# Shaping a minibinder against an Exiguobacterium protein

Our target is a putative enzyme from Exiguobacterium.

Target sequence: MQVRRYGHIHQLTFYAPVLPINVQLFEHELGLVLIDTALERNATDILSYIAELDKPLLAILLTHAHGDHVGGVDTIKAEHPLAELFISRRDARLLSGDRSLEEEEQNKIRGSLPTIRSTPDAVLEIGERLFGLRVLDAAGHTPGSIAYYDEVNRVLFAGDAFQTQGGAAVAGDVRPLFPLPGLATWNRSVAVESAERLVDLSPLLTFVGHGPPLKGTHRLYLALKRAKRKQARKFIR

Starting minibinder: MSLEAEISRYLSDDEKYIARFLVKAIREARDPEERAKYVRSLRYLARRDPAIRRFFRDLRNSPAVRRVLDDDDLEEVLA

Predicted structure:
């Protein structure tokens, strides 16, 4: 596990440099907030790091229901039973094992979707605020993918709406050196729409599920432009 | 109904989830010093958030609040 600090944000990275899986630990005034949980086997290292900080774990905020983001939930909740678990309403169904599509959804949901024992303490709606973060619609990688945005510091926690490993890319825009997040994407057209909303925020710092964070907005804009160019060659919605 | 459930029922405030955490931590604390720290944290939250302050003031006599906070606790939270 590699640890890097960005002020009050700690990025914990597993399997760097080849197959990085990130979680972010955000220092709130009254405790710690964990964004995603990696794989089940990574949970022990996350817990050891949290213990070193000697602050209560307030919450676990999930960006989406894929296995490399939810895998540590049960183990972490067992050690920190007071920490509340949050996910979007839509991906809470995936987390419970319900892989069925909603009436308006046409594309197959892709990627690993484990069933976990823990249930969310609350489901999040778009625009809701918690722990100094705003919940943003980041659908595309999964139907209920969300981002968390610190509006004061302009810090975006984008989950898998973008990747940076193998080159910055919108969800569904496959990078040959790191193809799995692109291949595990539910709906490329919806992912591009979400990426437009996120780029329009002009974030100063963006954290992702896979690869290093991005400073400024320029590389996010280039990733969006690349994805839009590919979308224009073949119109699929 | 638990106090954290009452908080979610009556509050739509941004800080309600921290309030939920704090009341659970107060209820589960075994160390008096740790418990007192969480009561002080709840006071801090109530001082900066009028909706949370009103909740504890207006519902101070409810069974859900009384199962977690005694008179001394509520005096501190609302101080």
């Amino acid at each position: 596990m590699q640890v890097r600090r960005y002020g009050h944000i700690h990025q914990l990275t597993f399997y760097a440099p080849v197959l990085p899986i990130n979680v972010q630990l955000f220092e709130h005034e009254l405790g710690l907030v964990l964004i995603d949980t990696a794989l089940e086997r990574n949970a022990t290292d996350i817990l050891s790091y949290i213990a070193e900080l000697d602050k209560p774990l307030l919450a676990i905020l999930l960006t989406h229901a894929h296995g490399d983001h939810v895998g540590g939930v049960d183990t972490i909740k067992a050690e920190h039973p007071l920490a509340e678990l949050f996910i979007s309403r839509r991906d809470a169904r995936l987390l419970s094992g319900d892989r069925s599509l909603e009436e308006e959804e046409q594309n197959k949901i892709r990627g690993s979707l484990p069933t976990i024992r823990s249930t969310p303490d609350a489901v999040l709606e778009i625009g809701e605020r918690l722990f100094g973060l705003r919940v943003l619609d980041a659908a595309g990688h999964t139907p209920g993918s969300i981002a968390y945005y610190d509006e004061v510091n302009r810090v975006l926690f984008a989950g898998d709406a973008f990747q940076t490993q193998g080159g910055a890319a919108v969800a569904g825009d496959v990078r040959p050196l790191f193809p799995l997040p692109g291949l595990a994407t539910w709906n490329r057209s919806v992912a591009v729409e979400s990426a437009e909303r996120l780029v329009d925020l002009s974030p100063l710092l963006t954290f992702v599920g896979h690869g290093p964070p991005l400073k400024g907005t320029h590389r996010l804009y280039l990733a969006l432009k690349r994805a839009k160019r590919k979308q224009a060659r073949k119109f699929i919605r | 109904m638990s106090l954290e459930a009452e908080i979610s029922r009556y509050l739509s405030d941004d800080e309600k989830y921290i309030a939920r955490f704090l009341v659970k931590a107060i209820r589960e604390a075994r160390d008096p010093e740790e418990r007192a720290k969480y009561v002080r944290s709840l006071r801090y939250l109530a001082r900066r958030d009028p909706a949370i302050r009103r909740f504890f003031r207006d519902l101070r006599n409810s069974p859900a609040v009384r199962r977690v906070l005694d008179d001394d606790d509520l005096e501190e939270v609302l101080a």

Every structure and binding effect here is predicted by computation, not measured.

## The faces of helices 2 and 3

Trial 1 mutates the binder's Arg20 to Gln, Ser41 to Ala and Arg48 to Trp. Predicted binding is greatly reduced. Arg20, on helix 2, and Arg48, on helix 3, start with salt bridges to target Glu84 and Glu29 respectively. Losing those charge pairs may be costly, but the variant has no reliable placement to inspect.

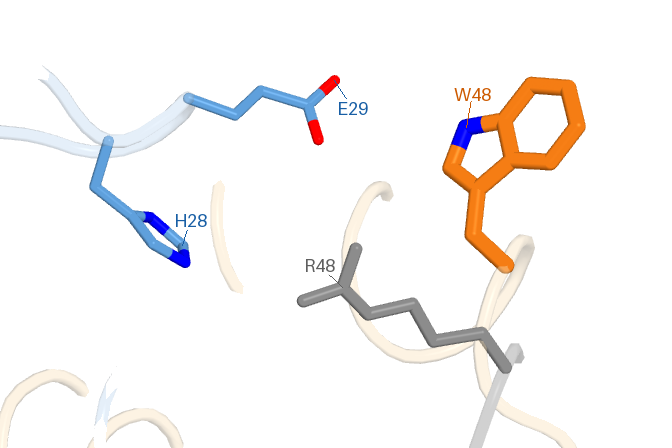
Arg48 to Trp near target His28 and Glu29, with the old side chain gray, the new orange and target residues blue. Throughout, dashed lines are the polar contacts of just the one model drawn; the discussion ignores those that don't recur across predictions.

Trial 2 takes Tyr17 to Phe, Phe21 to Gln and Ser41 to Arg, and is far inferior by the score. The original helix 2 rings rest on hydrophobic surface: Tyr17 on target Phe86, Ala122, Leu130 and Phe131, and Phe21 on Pro56, Leu58 and Leu82. Polar glutamine probably suits this poorly, though no dependable complex emerges.

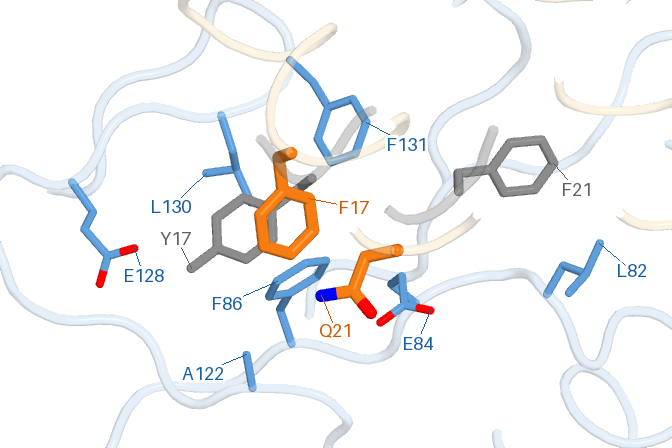
Tyr17 to Phe and Phe21 to Gln, with target Leu82, Phe86 and Glu128.

In trial 3, Lys16 to Leu, Glu28 to Leu and Tyr44 to Phe are expected to hurt badly. Position 16 loses a glancing contact with target Glu128, while position 28 still meets target Leu82. Phe44 stays against target Glu29 but lacks tyrosine's hydrogen bond to it. We cannot separate these effects.

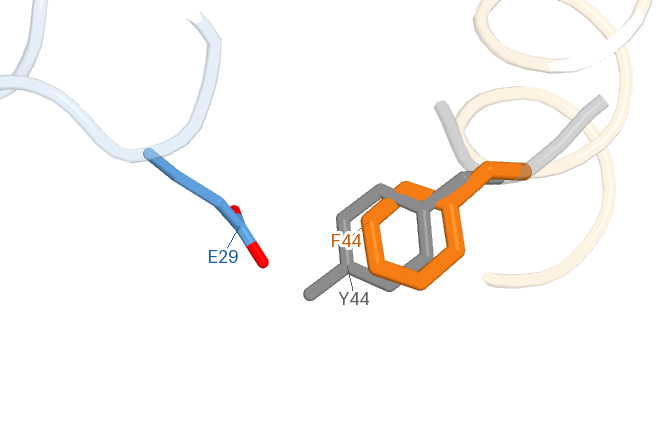
Tyr44 to Phe beside target Glu29.

Trial 4 changes Ile18 to Thr, Phe21 to Ile and Ala25 to Val, and is predicted to bind much more weakly. Ile18 sits against target His28 and Phe131, whereas threonine only grazes Leu30 and Phe131. Ile21 finds new neighbors but gives up target Pro56 and Leu82. The smaller side chains may fill this surface less well.

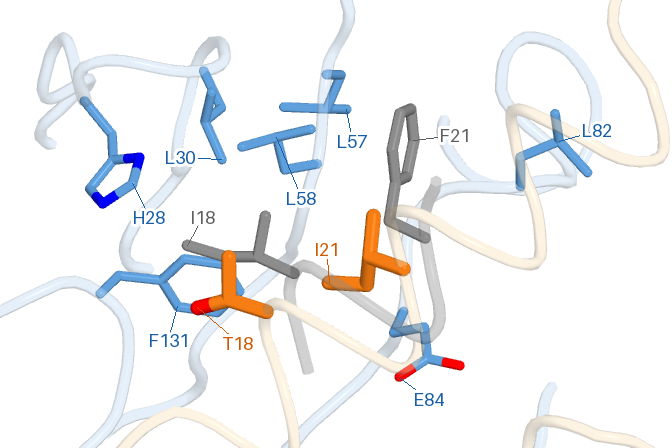
Phe21 to Ile and Ile18 to Thr, with target His28, Leu58, Leu82 and Phe131.

Trial 5 combines Lys16 to Ile, Phe21 to Val and Tyr44 to Gln. It is computed to be strongly unfavorable. The binder's placement becomes uncertain, plausibly because it loses the rings facing target Leu58 and Glu29 together.

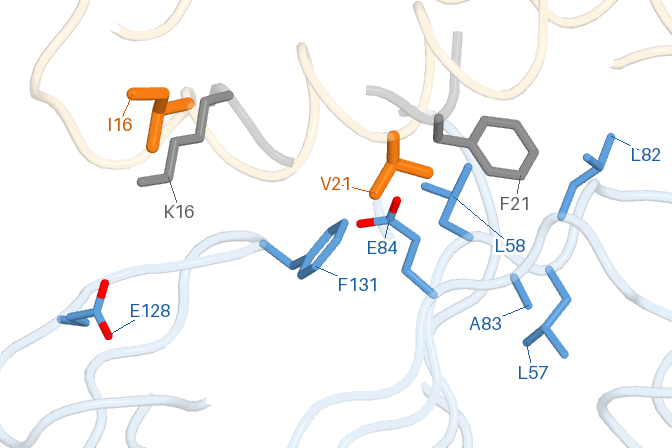
Phe21 to Val and Lys16 to Ile, with target Leu58, Leu82 and Glu128.

## Around target His28 and Phe131

Trial 6 brings Ile18 to Lys, Leu74 to Phe and Ala79 to Arg. Predicted binding is essentially unchanged, so the start remains the running best. Lysine lies along target His28, Leu30 and Phe131, adding a hydrogen bond to His28 and a salt bridge to Glu29. Meanwhile binder Tyr44 loses its hydrogen bond and Phe21 leaves target Pro56, perhaps cancelling the gains. Positions 74 and 79 make no lasting contact.

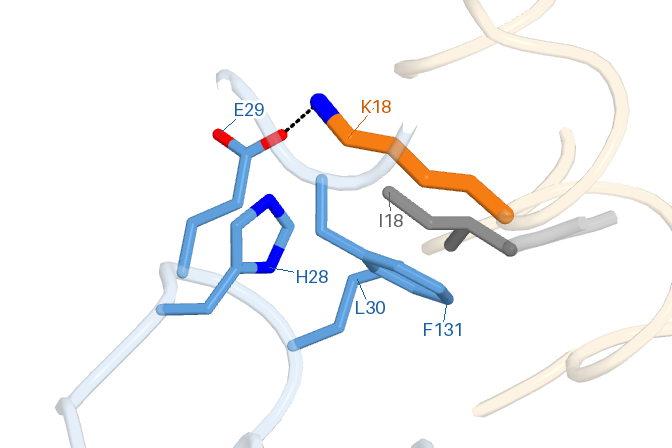
Ile18 to Lys among target His28, Glu29, Leu30 and Phe131.

Trial 7 mutates Asp14 to Trp, Arg20 to Tyr and Glu28 to Trp, and predicted binding is sharply reduced. Loop residue 14 trades target Arg129 for a broad patch including Phe26, Val33 and Phe131, but position 20 loses its salt bridge and disengages. Notice that added hydrophobic contact need not make a better design.

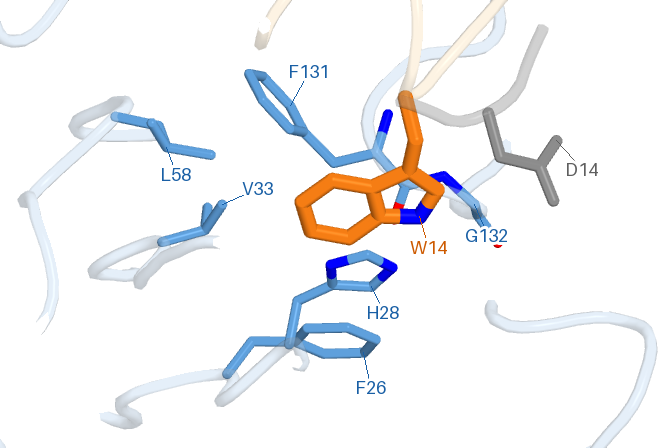
Asp14 to Trp near target Phe26, Val33 and Phe131, with the old binder laid onto the new pose.

Trial 8, with Tyr17 to Phe, Arg20 to Asn and Ala25 to Ser, is far inferior by the score. It removes the hydroxyl that bonds to target Glu128 and the charge that pairs with target Glu84. Those are likely causes, although we get no trustworthy structure.

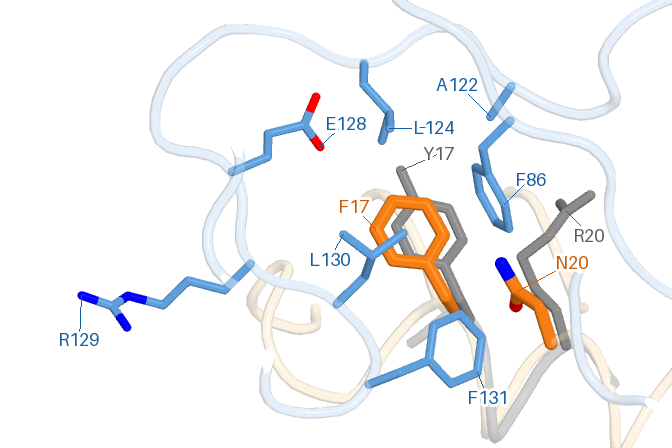
Tyr17 to Phe and Arg20 to Asn, with target Phe86, Glu128 and Phe131.

Trial 9 takes Glu15 to Asn, Ile18 to Val and Ser62 to Glu. Predicted binding is improved. Valine keeps target His28 and Phe131 and adds Leu30, while binder Asp14 gains hydrogen bonds to the backbone of target Phe131 and Gly132. Loop positions 15 and 62 have no stable contacts. A compact hydrophobic residue may let the neighboring loop settle, though no mutation is isolated. All three enter the running best.

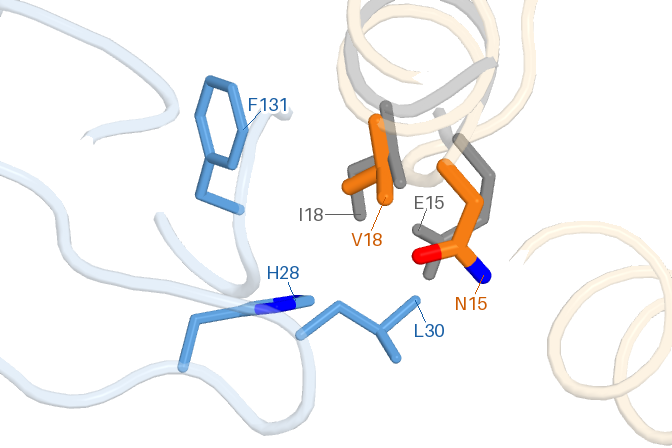
Ile18 to Val and Glu15 to Asn, with target His28, Leu30 and Phe131.

## The aromatic rings and their neighbors

In trial 10, Arg20 to Asn, Phe21 to Tyr and Glu28 to His are computed to be unfavorable. Tyrosine and histidine retain their predecessors' contacts, but short, neutral asparagine hardly reaches target Glu84. The missing salt bridge is our likeliest explanation.

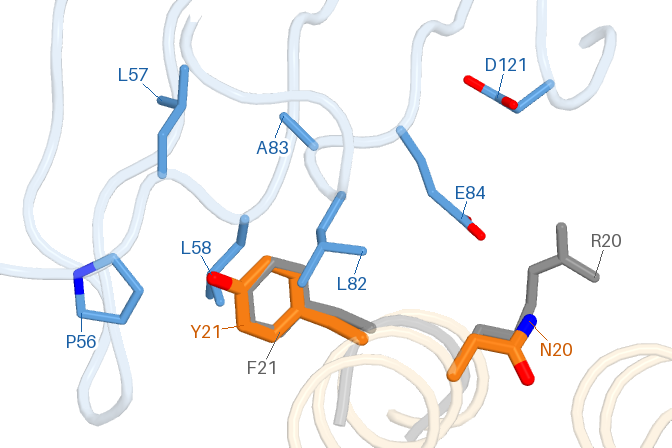
Phe21 to Tyr and Arg20 to Asn, with target Pro56, Leu58, Leu82 and Glu84.

Trial 11 changes Tyr17 to Phe, Arg20 to Lys and Tyr44 to Ala, and is predicted to bind far more weakly. The hydrogen bonds to target Glu128 and Glu29 disappear, as do those from binder Asp14. Lysine forms no salt bridge with target Glu84, suggesting that arginine's reach and shape matter alongside its charge.

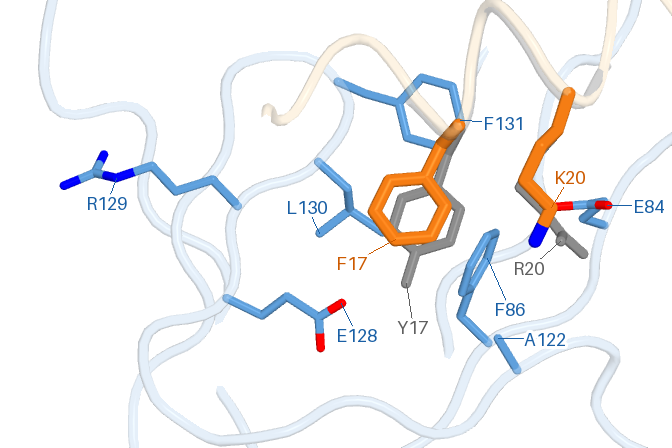
Tyr17 to Phe and Arg20 to Lys, with target Glu84, Phe86 and Glu128.

Trial 12 combines Asn15 to His, Phe21 to Asp and Leu45 to Met, which are expected to hurt severely. In the running best, Leu45 leans on target Leu30; the variant cannot be placed with confidence. Aspartate would put negative charge among the target's leucines and near its Glu84, probably a poor match on both counts.

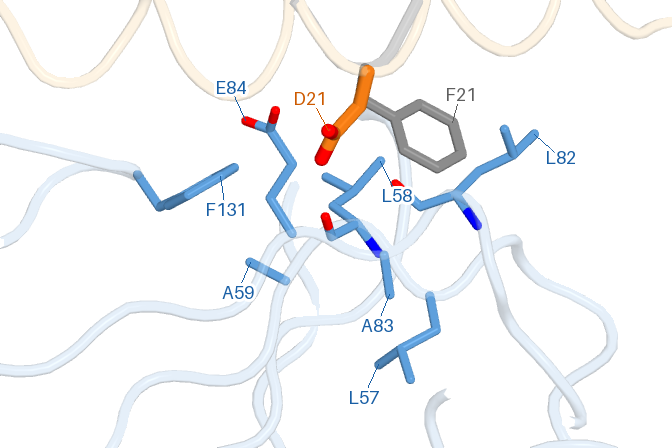
Phe21 to Asp near target Leu58, Leu82 and Glu84, with the variant laid onto the earlier design's pose.

Trial 13 mutates Val18 to Trp, Ala25 to Thr and Ser41 to Ile. Predicted binding is greatly reduced. Ala25 and Ser41 only brush the target, while Val18 nestles against its His28, Leu30 and Phe131. Tryptophan may be too bulky there, but we lack a convincing complex to check.

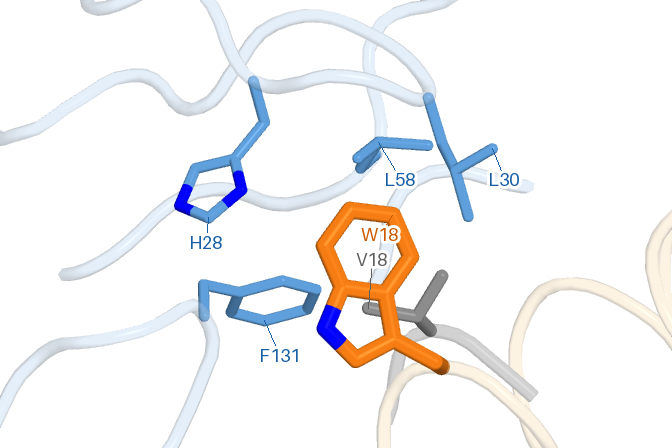
Val18 to Trp among target His28, Leu30, Leu58 and Phe131.

## The loop before helix 2

Trial 14 takes Asp14 to Thr, Asn15 to His and Arg20 to Asn, and is computed to be very unfavorable. Threonine loses aspartate's hydrogen bonds, the salt bridge from position 20 goes again, and binder Lys24 releases target Leu82. Together these losses probably loosen helix 2.

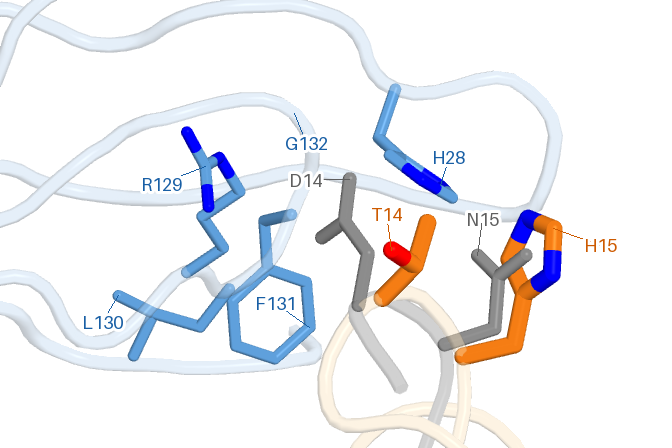
Asp14 to Thr and Asn15 to His, with target Arg129, Phe131 and Gly132.

Trial 15 changes Asp13 to Ser, Ala19 to Val and Asn61 to Glu. It is predicted to bind more tightly and becomes the running best. None of these positions holds a target contact before or after. Binder Ser41 settles against target Leu30, yet Asp14 loses its hydrogen bonds and Tyr17 lies less closely against target Glu128. The contacts do not explain this gain.

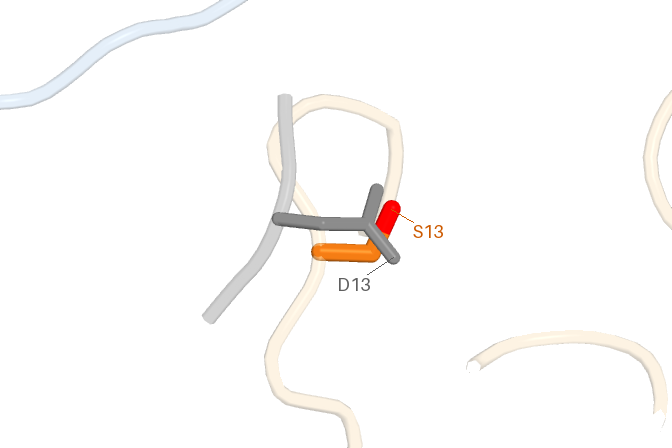
Asp13 to Ser, with no target residue close enough to draw.

## The whole interface

That design is the overall best, far superior to the start by the score, with a confidently predicted interface. It carries Asp13 to Ser, Glu15 to Asn, Ile18 to Val, Ala19 to Val, Asn61 to Glu and Ser62 to Glu.

Final sequence: MSLEAEISRYLSSDNKYVVRFLVKAIREARDPEERAKYVRSLRYLARRDPAIRRFFRDLREEPAVRRVLDDDDLEEVLA

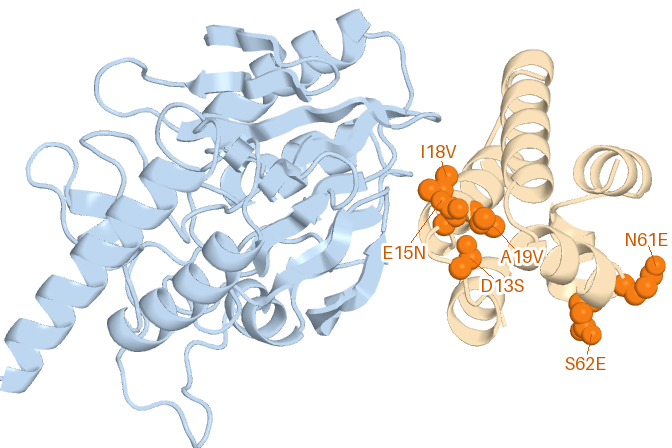
The final complex, target pale blue and binder pale orange, with side chains that differ from the start as orange spheres.

So what does this target want? Remembering that mutations always come in groups here, the predictions favor a helix 2 with Tyr17 covering hydrophobic surface and bonding to target Glu128, a compact hydrophobic residue such as Val18, and an aromatic ring at 21 against target Leu58 and Leu82. They favor binder Arg20 and Lys24 pairing with target Glu84, supported from helix 3 by Tyr44 at target Glu29 and by Ser41 and Leu45 at target Leu30.

The predictions disfavor designs that replace Arg20, strip the hydroxyl from Tyr17 or Tyr44, put a small or charged residue at 21, or bring tryptophan to 18.